Designing a minibinder against YtrE

The target is YtrE, an ABC transporter ATP-binding protein from Pseudomonadota; the sequence shown may cover just one domain. Its site consists of largely hydrophobic strands, bordered by loops and helices that carry polar and charged side chains.

Target sequence: MHLAGQDIFALNEDDRAALRAHKVGFVFQSFQLLGNLTALENVMLPLELAGRKDSRKAATDMLARVGLTTRLNHYPRVLSGGEQQRVALARAFVVQPAVLLADEPTGSLDFATGETIMELMFDLNRELGTTLVLVTHDRGIAARCVHRITIEAGRVVDS

Starting binder sequence: DYYREIREAGDKLAEALEKGDEEEAAKYLSRILAYRLGDIISPKELRRLSERLVRLIEKHKGKNPAIAIER

Here is the predicted structure of the unmutated complex.
């Protein structure tokens, strides 16, 4: 993977951390993929907007990481909800954000698919050193987070 | 559209976090969170939440915590 003409695997950890500090990633319940772009193009887009020169390789590697090696050239309309959310995760993580904001990321998915997506999200969070801020109404998902802030009756409650 | 506004606020949040400007970071985080939480908590509570989140983000920088907002 390259950023501004540099192989980010050749960068030391301090340099990689600095790149992450410039980004906030988003994951939405409704996926918010661009329907006229393939899975690969959706994941390439944030890298190209950031001026990255090896966006295709980085996006391909991230899509392989989320289990979509055989779907690179598919458009969102032919992808399942779980596959679309995997593309959305790849898009969010490919810039290696310092903070990822996830808003009800499994709310459009059946239970079994949602569990798989949450495992993948937590695995990527651990692997990439991203701070995850997750908005959810699911107590089981919230319980898997290190810090939990509860809203009850219009008030923020420590728990 | 509102997704564009959220992404623009995200860029400003990232800039504020990079500079260590916690007040600005809380401002933009509040704007982002208002889309999902604005109808269930007051603006004052939303700002308090955002300030707390910014402090957690700064305290745990590099430790990859997962923070849940349970609504």
């Amino acid at each position: 993977m390259h950023l501004a003409g540099q192989d980010i695997f050749a960068l030391n950890e301090d340099d990689r951390a600095a790149l992450r500090a410039h980004k906030v990633g988003f994951v939405f319940q409704s996926f918010q993929l661009l329907g006229n772009l393939t899975a690969l193009e959706n994941v390439m887009l944030p890298l190209e907007l950031a001026g990255r020169k090896d966006s295709r390789k980085a996006a391909t590697d991230m899509l392989a990481r989320v289990g979509l090696t055989t779907r690179l050239n598919h458009y969102p309309r032919v992808l399942s909800g779980g596959e679309q959310q995997r593309v959305a995760l790849a898009r969010a993580f490919v810039v290696q954000p310092a903070v990822l904001l996830a808003d009800e990321p499994t709310g459009s998915l059946d239970f079994a698919t949602g569990e798989t997506i949450m495992e993948l999200m937590f695995d990527l969070n651990r692997e990439l050193g991203t701070t995850l801020v997750l908005v959810t109404h699911d107590r089981g998902i919230a319980a898997r987070c290190v810090h939990r802030i509860t809203i009850e009756a219009g008030r923020v409650v420590d728990s | 559209d509102y997704y564009r506004e959220i992404r623009e606020a995200g860029d400003k949040l990232a800039e504020a976090l990079e500079k260590g400007d916690e007040e600005e970071a809380a401002k933009y985080l509040s704007r982002i969170l208002a889309y999902r939480l604005g109808d269930i908590i007051s603006p004052k509570e939303l700002r308090r939440l955002s300030e707390r989140l910014v402090r957690l983000i700064e305290k745990h920088k590099g430790k990859n915590p997962a923070i849940a907002i349970e609504r």

The 71-residue binder lays three helices against the target, and its residues 65 to 70 form a strand that pairs with target L132 to T136 on one side and V146 to I151 on the other. All structures and binding effects here come from computation rather than measurement. Each variant is made from the best design so far, the incumbent, and compared with it. Edits always refer to the binder.

1. Problem: What does I41T+E70M do to the starting design? Solution: Predicted binding is about the same, so neither edit is kept. Binder T41 retains isoleucine's contacts with target I151 and G154 and adds a hydrogen bond to the G154 backbone. Binder M70 gives up salt bridges to target R139 and R148 but reaches H137 and D138, while binder R71 loses its salt bridge to target E104. The gains may offset the losses.

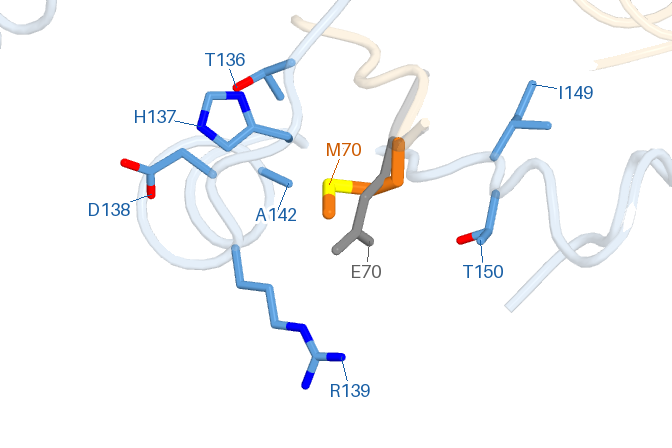
E70M is shown with the old side chain in gray, the new one in orange and target residues, including H137, D138 and R139, in blue. Throughout, dashed lines are the polar contacts of just the one model drawn; the text goes by what most predictions agree on, which may be fewer bonds.

2. Problem: What follows from I69P, in the binder's strand? Solution: It is predicted to weaken binding greatly and is discarded. Binder I69 touches target V133, V135 and I151 and forms backbone hydrogen bonds with L134 and T136. Proline rests against V133 and L134 but makes neither bond. With no amide hydrogen and a ring that constrains the backbone, it probably disrupts strand pairing.

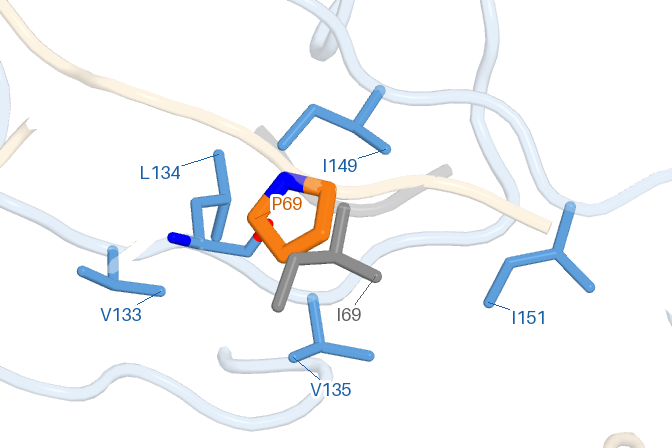
I69P is shown with target V133, L134, V135 and I151.

3. Problem: How does R7K, in the first helix, fare? Solution: Predicted binding hardly moves, and the incumbent stays. Binder R7 lies near target R91, another positive charge. Lysine leaves that pairing but only grazes target F26, so it seems to offer little new.

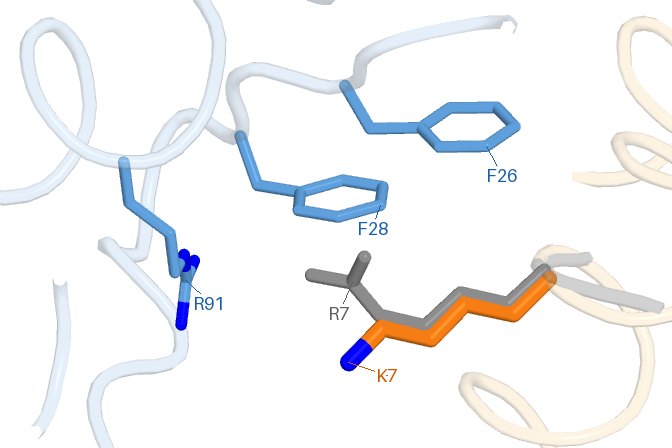
R7K appears beside target F26, F28 and R91.

4. Problem: What should we expect of I41Y+L56T? Solution: This variant is expected to be a much weaker binder and is dropped. In the binder's loop, Y41 keeps target I151 but loses G154; in the third helix, T56 still meets target H147. Binder L37 and I69 lose target I151, and binder E45 loses its hydrogen bond to the target's V156 backbone. The bulky ring may displace its neighbours, though the smaller, polar threonine could share the blame.

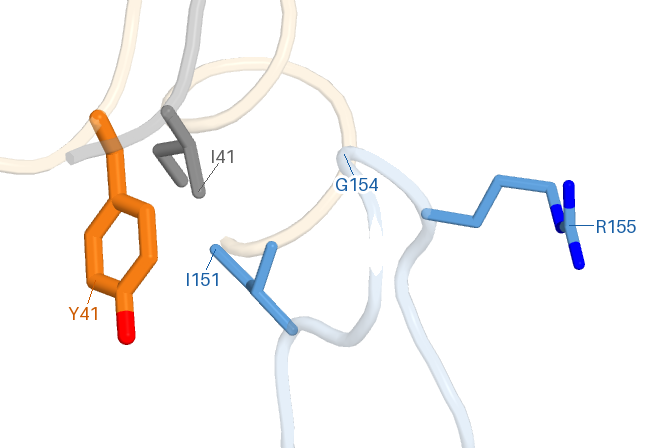
I41Y is shown with target I151, G154 and R155.

5. Problem: Where does R7A+L37E lead? Solution: Predicted binding is weaker, so the incumbent stands. Binder A7 avoids the like charge of target R91 and merely brushes target A17 and A18. In the second helix, binder L37 sits against target I151, whereas E37 scarcely reaches it or V135. A carboxylate probably suits this hydrophobic patch poorly, although neither edit is tested alone.

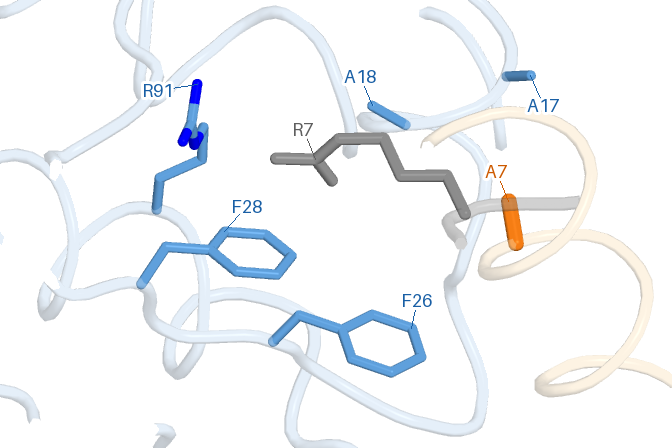
R7A appears with target A17, A18, F26 and R91.

6. Problem: What happens with L53V+P65A? Solution: The pair is predicted to strengthen binding, and this variant becomes the incumbent. In the third helix, binder V53 keeps target V133 and releases I149, while binder I57 gains contact with V133. At the start of the strand, binder A65 loses proline's contact with target T131 but retains backbone pairing with L132. Binder I69 also loses target V133 and I151. Smaller residues may let helix and strand settle more comfortably, but the contacts neither explain the gain clearly nor single out an edit.

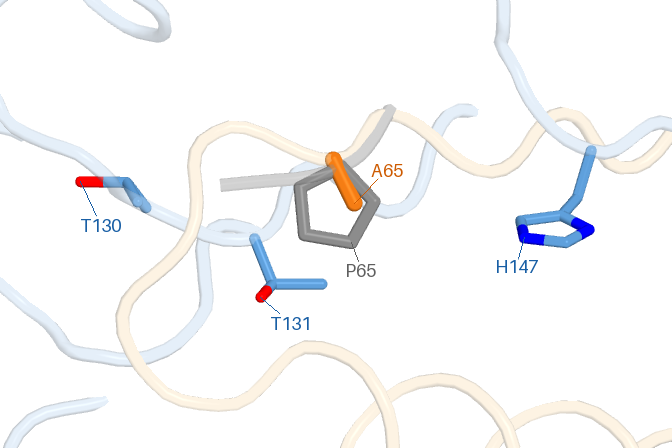
P65A is shown with target T130, T131 and H147.

7. Problem: How does D11L+A65G compare with this incumbent? Solution: Predicted binding is essentially unchanged, and neither edit is carried forward. In the first helix, binder D11 only skims target H22, and L11 finds no lasting partner. Binder G65 keeps its pairing with target L132 and adds backbone hydrogen bonds to N125 and T130. The cost of ordering a flexible glycine may cancel their benefit.

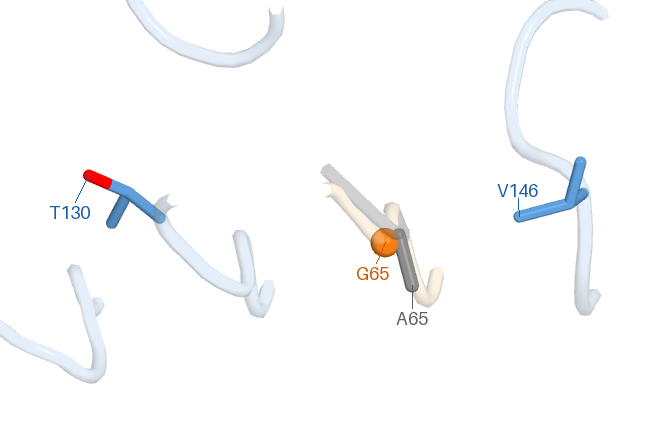
A65G appears beside target T130 and V146.

8. Problem: What does R71Y do at the binder's C-terminus? Solution: It is predicted to improve binding and joins the incumbent. Arginine forms a salt bridge with target E104 and touches H137. Tyrosine instead hydrogen-bonds to E104 and nestles against target E104, V135, T136, H137 and I151, preserving backbone pairing with T136. The likely advantage is a ring that fills a partly hydrophobic corner while the residue still offers the glutamate a polar partner.

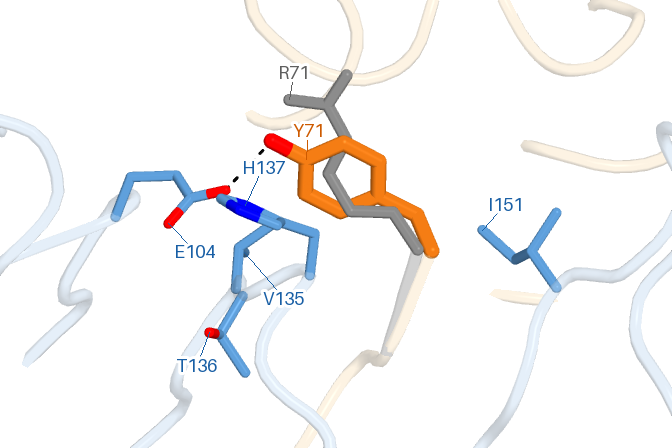
R71Y is shown with target E104, V135, T136, H137 and I151.

9. Problem: What comes of R52K, in the third helix? Solution: The variant is expected to bind about equally well, so arginine stays. Binder R52 lies against target I149; lysine shifts to V156 and D158, forming a salt bridge with the latter. This looks like an even trade, perhaps because surface charges are already well served by water.

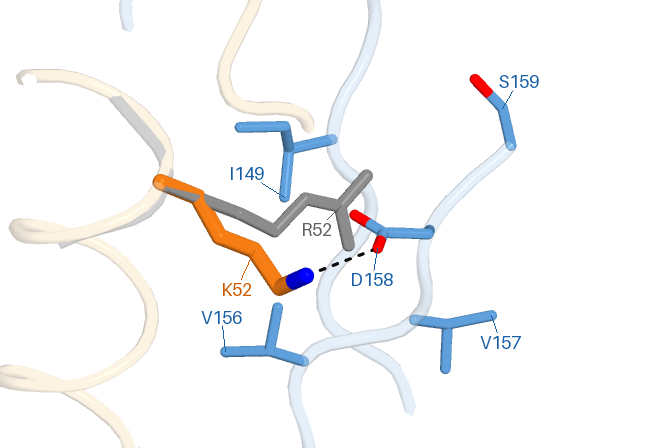
R52K appears with target I149, V156 and D158.

10. Problem: And what of L49M+R52E, in the same helix? Solution: Predicted binding stays level, and the incumbent is retained. Binder M49 extends leucine's contact with target I149 to I151 and V156, while binder E45 loses its contacts with target R155 and V156. Binder E52 still leans on I149 despite the reversed charge, suggesting that charge matters little at this position.

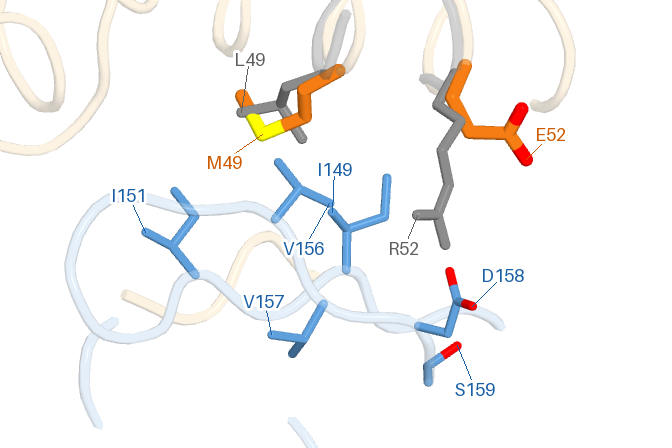
L49M+R52E is shown with target I149, I151, V156 and D158.

11. Problem: What is the effect of Y3F+D11N, in the first helix? Solution: There is little change in predicted binding, and both edits are set aside. Binder F3 keeps tyrosine's contacts with target F28 and Q32 but lacks the hydroxyl for a hydrogen bond to target S30. Binder position 11 has no stable contact before or after. The ring at position 3 appears sufficient without that bond.

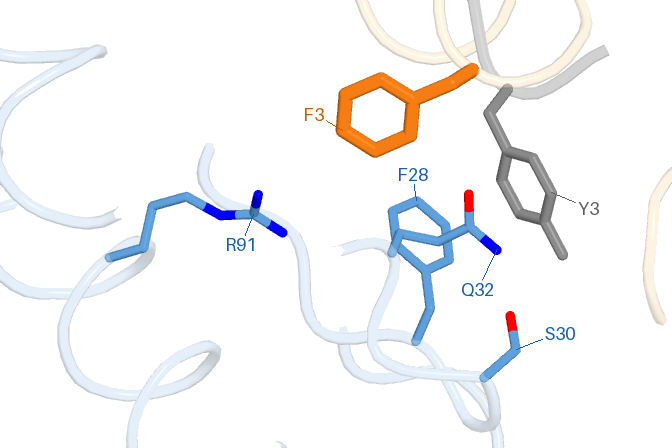
Y3F appears beside target F28, S30 and Q32.

12. Problem: How does the design respond to E70H? Solution: Predicted binding is comparable, so glutamate remains. Binder H70 loses the salt bridges to target R139 and R148 and the hydrogen bond to T150, but touches H137 and bonds to its backbone. Pairing with target I149 and I151 persists. As with methionine, the salt bridges seem replaceable by other contacts.

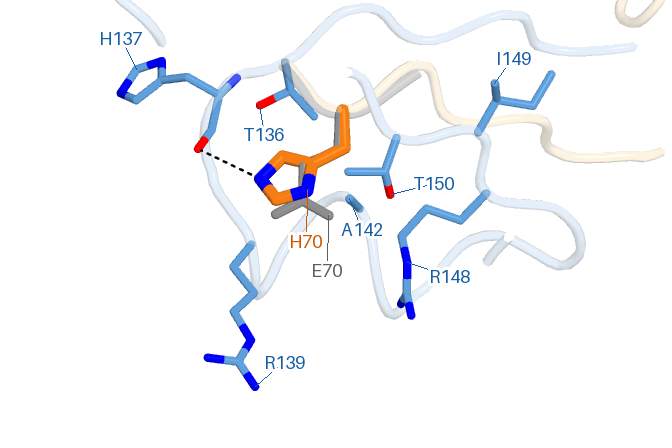
E70H is shown with target H137, R139, R148 and T150.

13. Problem: What do the aromatic rings of R4F+I40Y bring? Solution: They leave predicted binding much as it is and are not adopted. Binder R4 has no regular partner, whereas F4 reaches target L34 and L45. Nearby, binder Y2 gains target F28 and Q32 as binder Y3 exchanges target S30 and Q32 for R91. At the end of the second helix, Y40 only brushes target I151 and G154, as isoleucine does. The contacts seem to be reshuffled without net benefit.

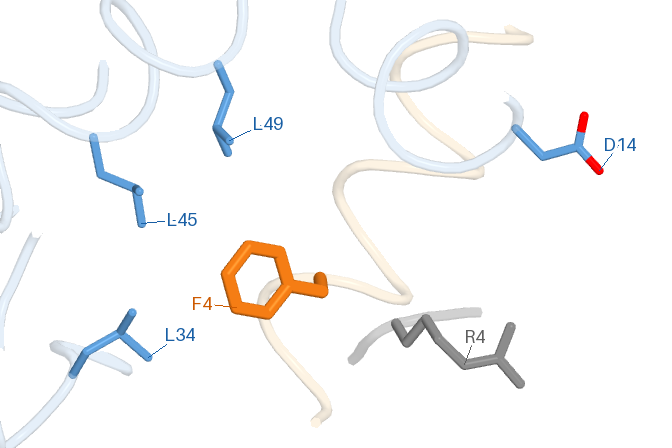
R4F appears with target D14, L34, L45 and L49.

14. Problem: How does L49W+E70Y turn out? Solution: It is predicted to impair binding severely and is rejected. Binder W49 leaves target I149 for I151 and V156, and binder E45 loses target R155 and V156. Binder Y70 keeps its backbone pairing but trades its salt bridges for contacts resembling those of M70. Since similar changes at binder positions 45 and 70 are tolerated in earlier variants, tryptophan's bulk is the likelier cause, though tyrosine cannot be cleared.

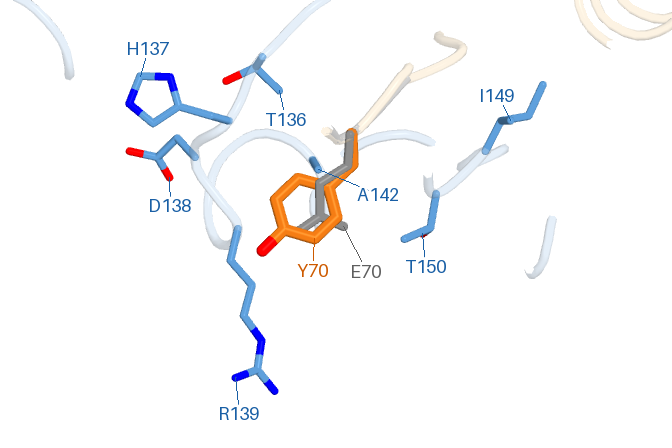
E70Y is shown with target H137, D138, R139, A142 and T150.

15. Problem: What results from I41K+Y71F? Solution: The variant is expected to be a weaker binder, and the incumbent holds. Binder K41 loses isoleucine's contacts with target I151 and G154 and finds no replacement. Binder F71 preserves tyrosine's packing but loses the hydrogen bond to target E104; far away, binder Y3 loses its bond to target S30. Either the vacated hydrophobic patch or the missing hydroxyl could account for the decline.

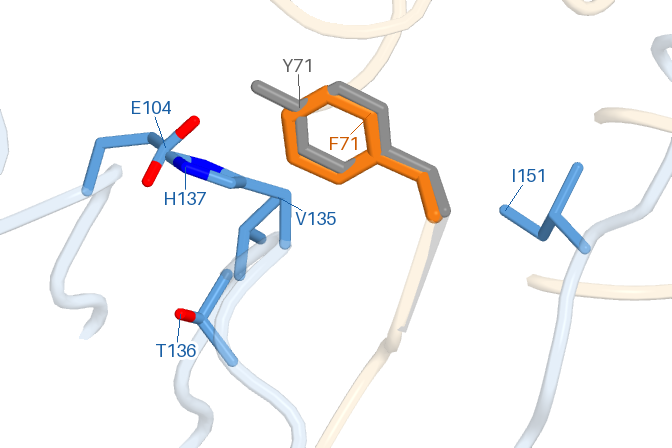
Y71F appears beside target E104, V135, H137 and I151.

16. Problem: What does R7Y make of the first helix? Solution: Predicted binding is about the same, and the edit is not kept. Binder Y7 removes the like-charge pairing with target R91 and lies against target F26 and F28. Both changes look favourable, so the contacts do not explain the flat outcome.

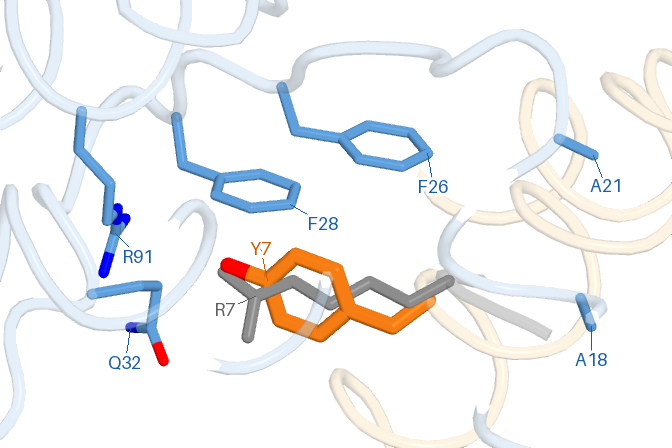
R7Y is shown with target F26, F28 and R91.

The best design overall carries L53V+P65A+R71Y and is expected to be a much stronger binder than the starting design.

Final binder sequence: DYYREIREAGDKLAEALEKGDEEEAAKYLSRILAYRLGDIISPKELRRLSERVVRLIEKHKGKNAAIAIEY

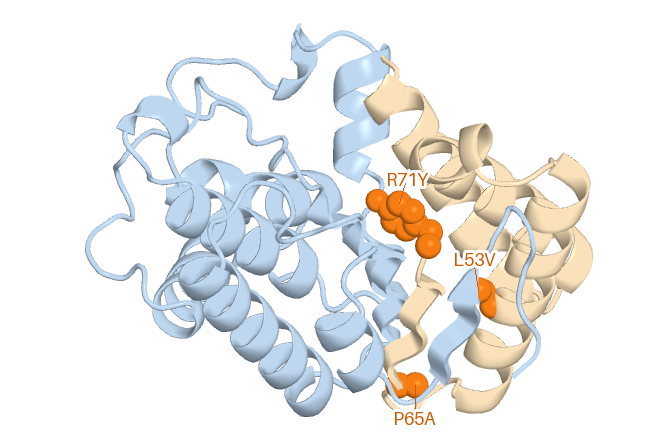
The final complex is shown with the target in pale blue, the binder in pale orange and the side chains that differ from the start as orange spheres.

What, then, does this target want? The predictions favour a binder strand whose backbone pairs along both edges, ending in a tyrosine at position 71 that packs by target V135, H137 and I151 and hydrogen-bonds to E104. They favour valine at binder position 53 together with alanine at 65. Moderately sized hydrophobic side chains suit binder positions 37, 41 and 49, over target I149 and I151, with T41 and M49 tolerated in the pairs tried. An aromatic ring at binder position 3 covers target F28, and binder I6, L29 and I32 add hydrophobic contacts that no variant tests.

The predictions argue against proline at binder position 69. Less certainly, because the evidence comes from paired edits, they discourage glutamate at 37, lysine or tyrosine at 41 and tryptophan at 49, with T56, Y70 and F71 also under suspicion. They show little preference among arginine, lysine and tyrosine at 7, and little dependence on salt bridges at 52 or 70.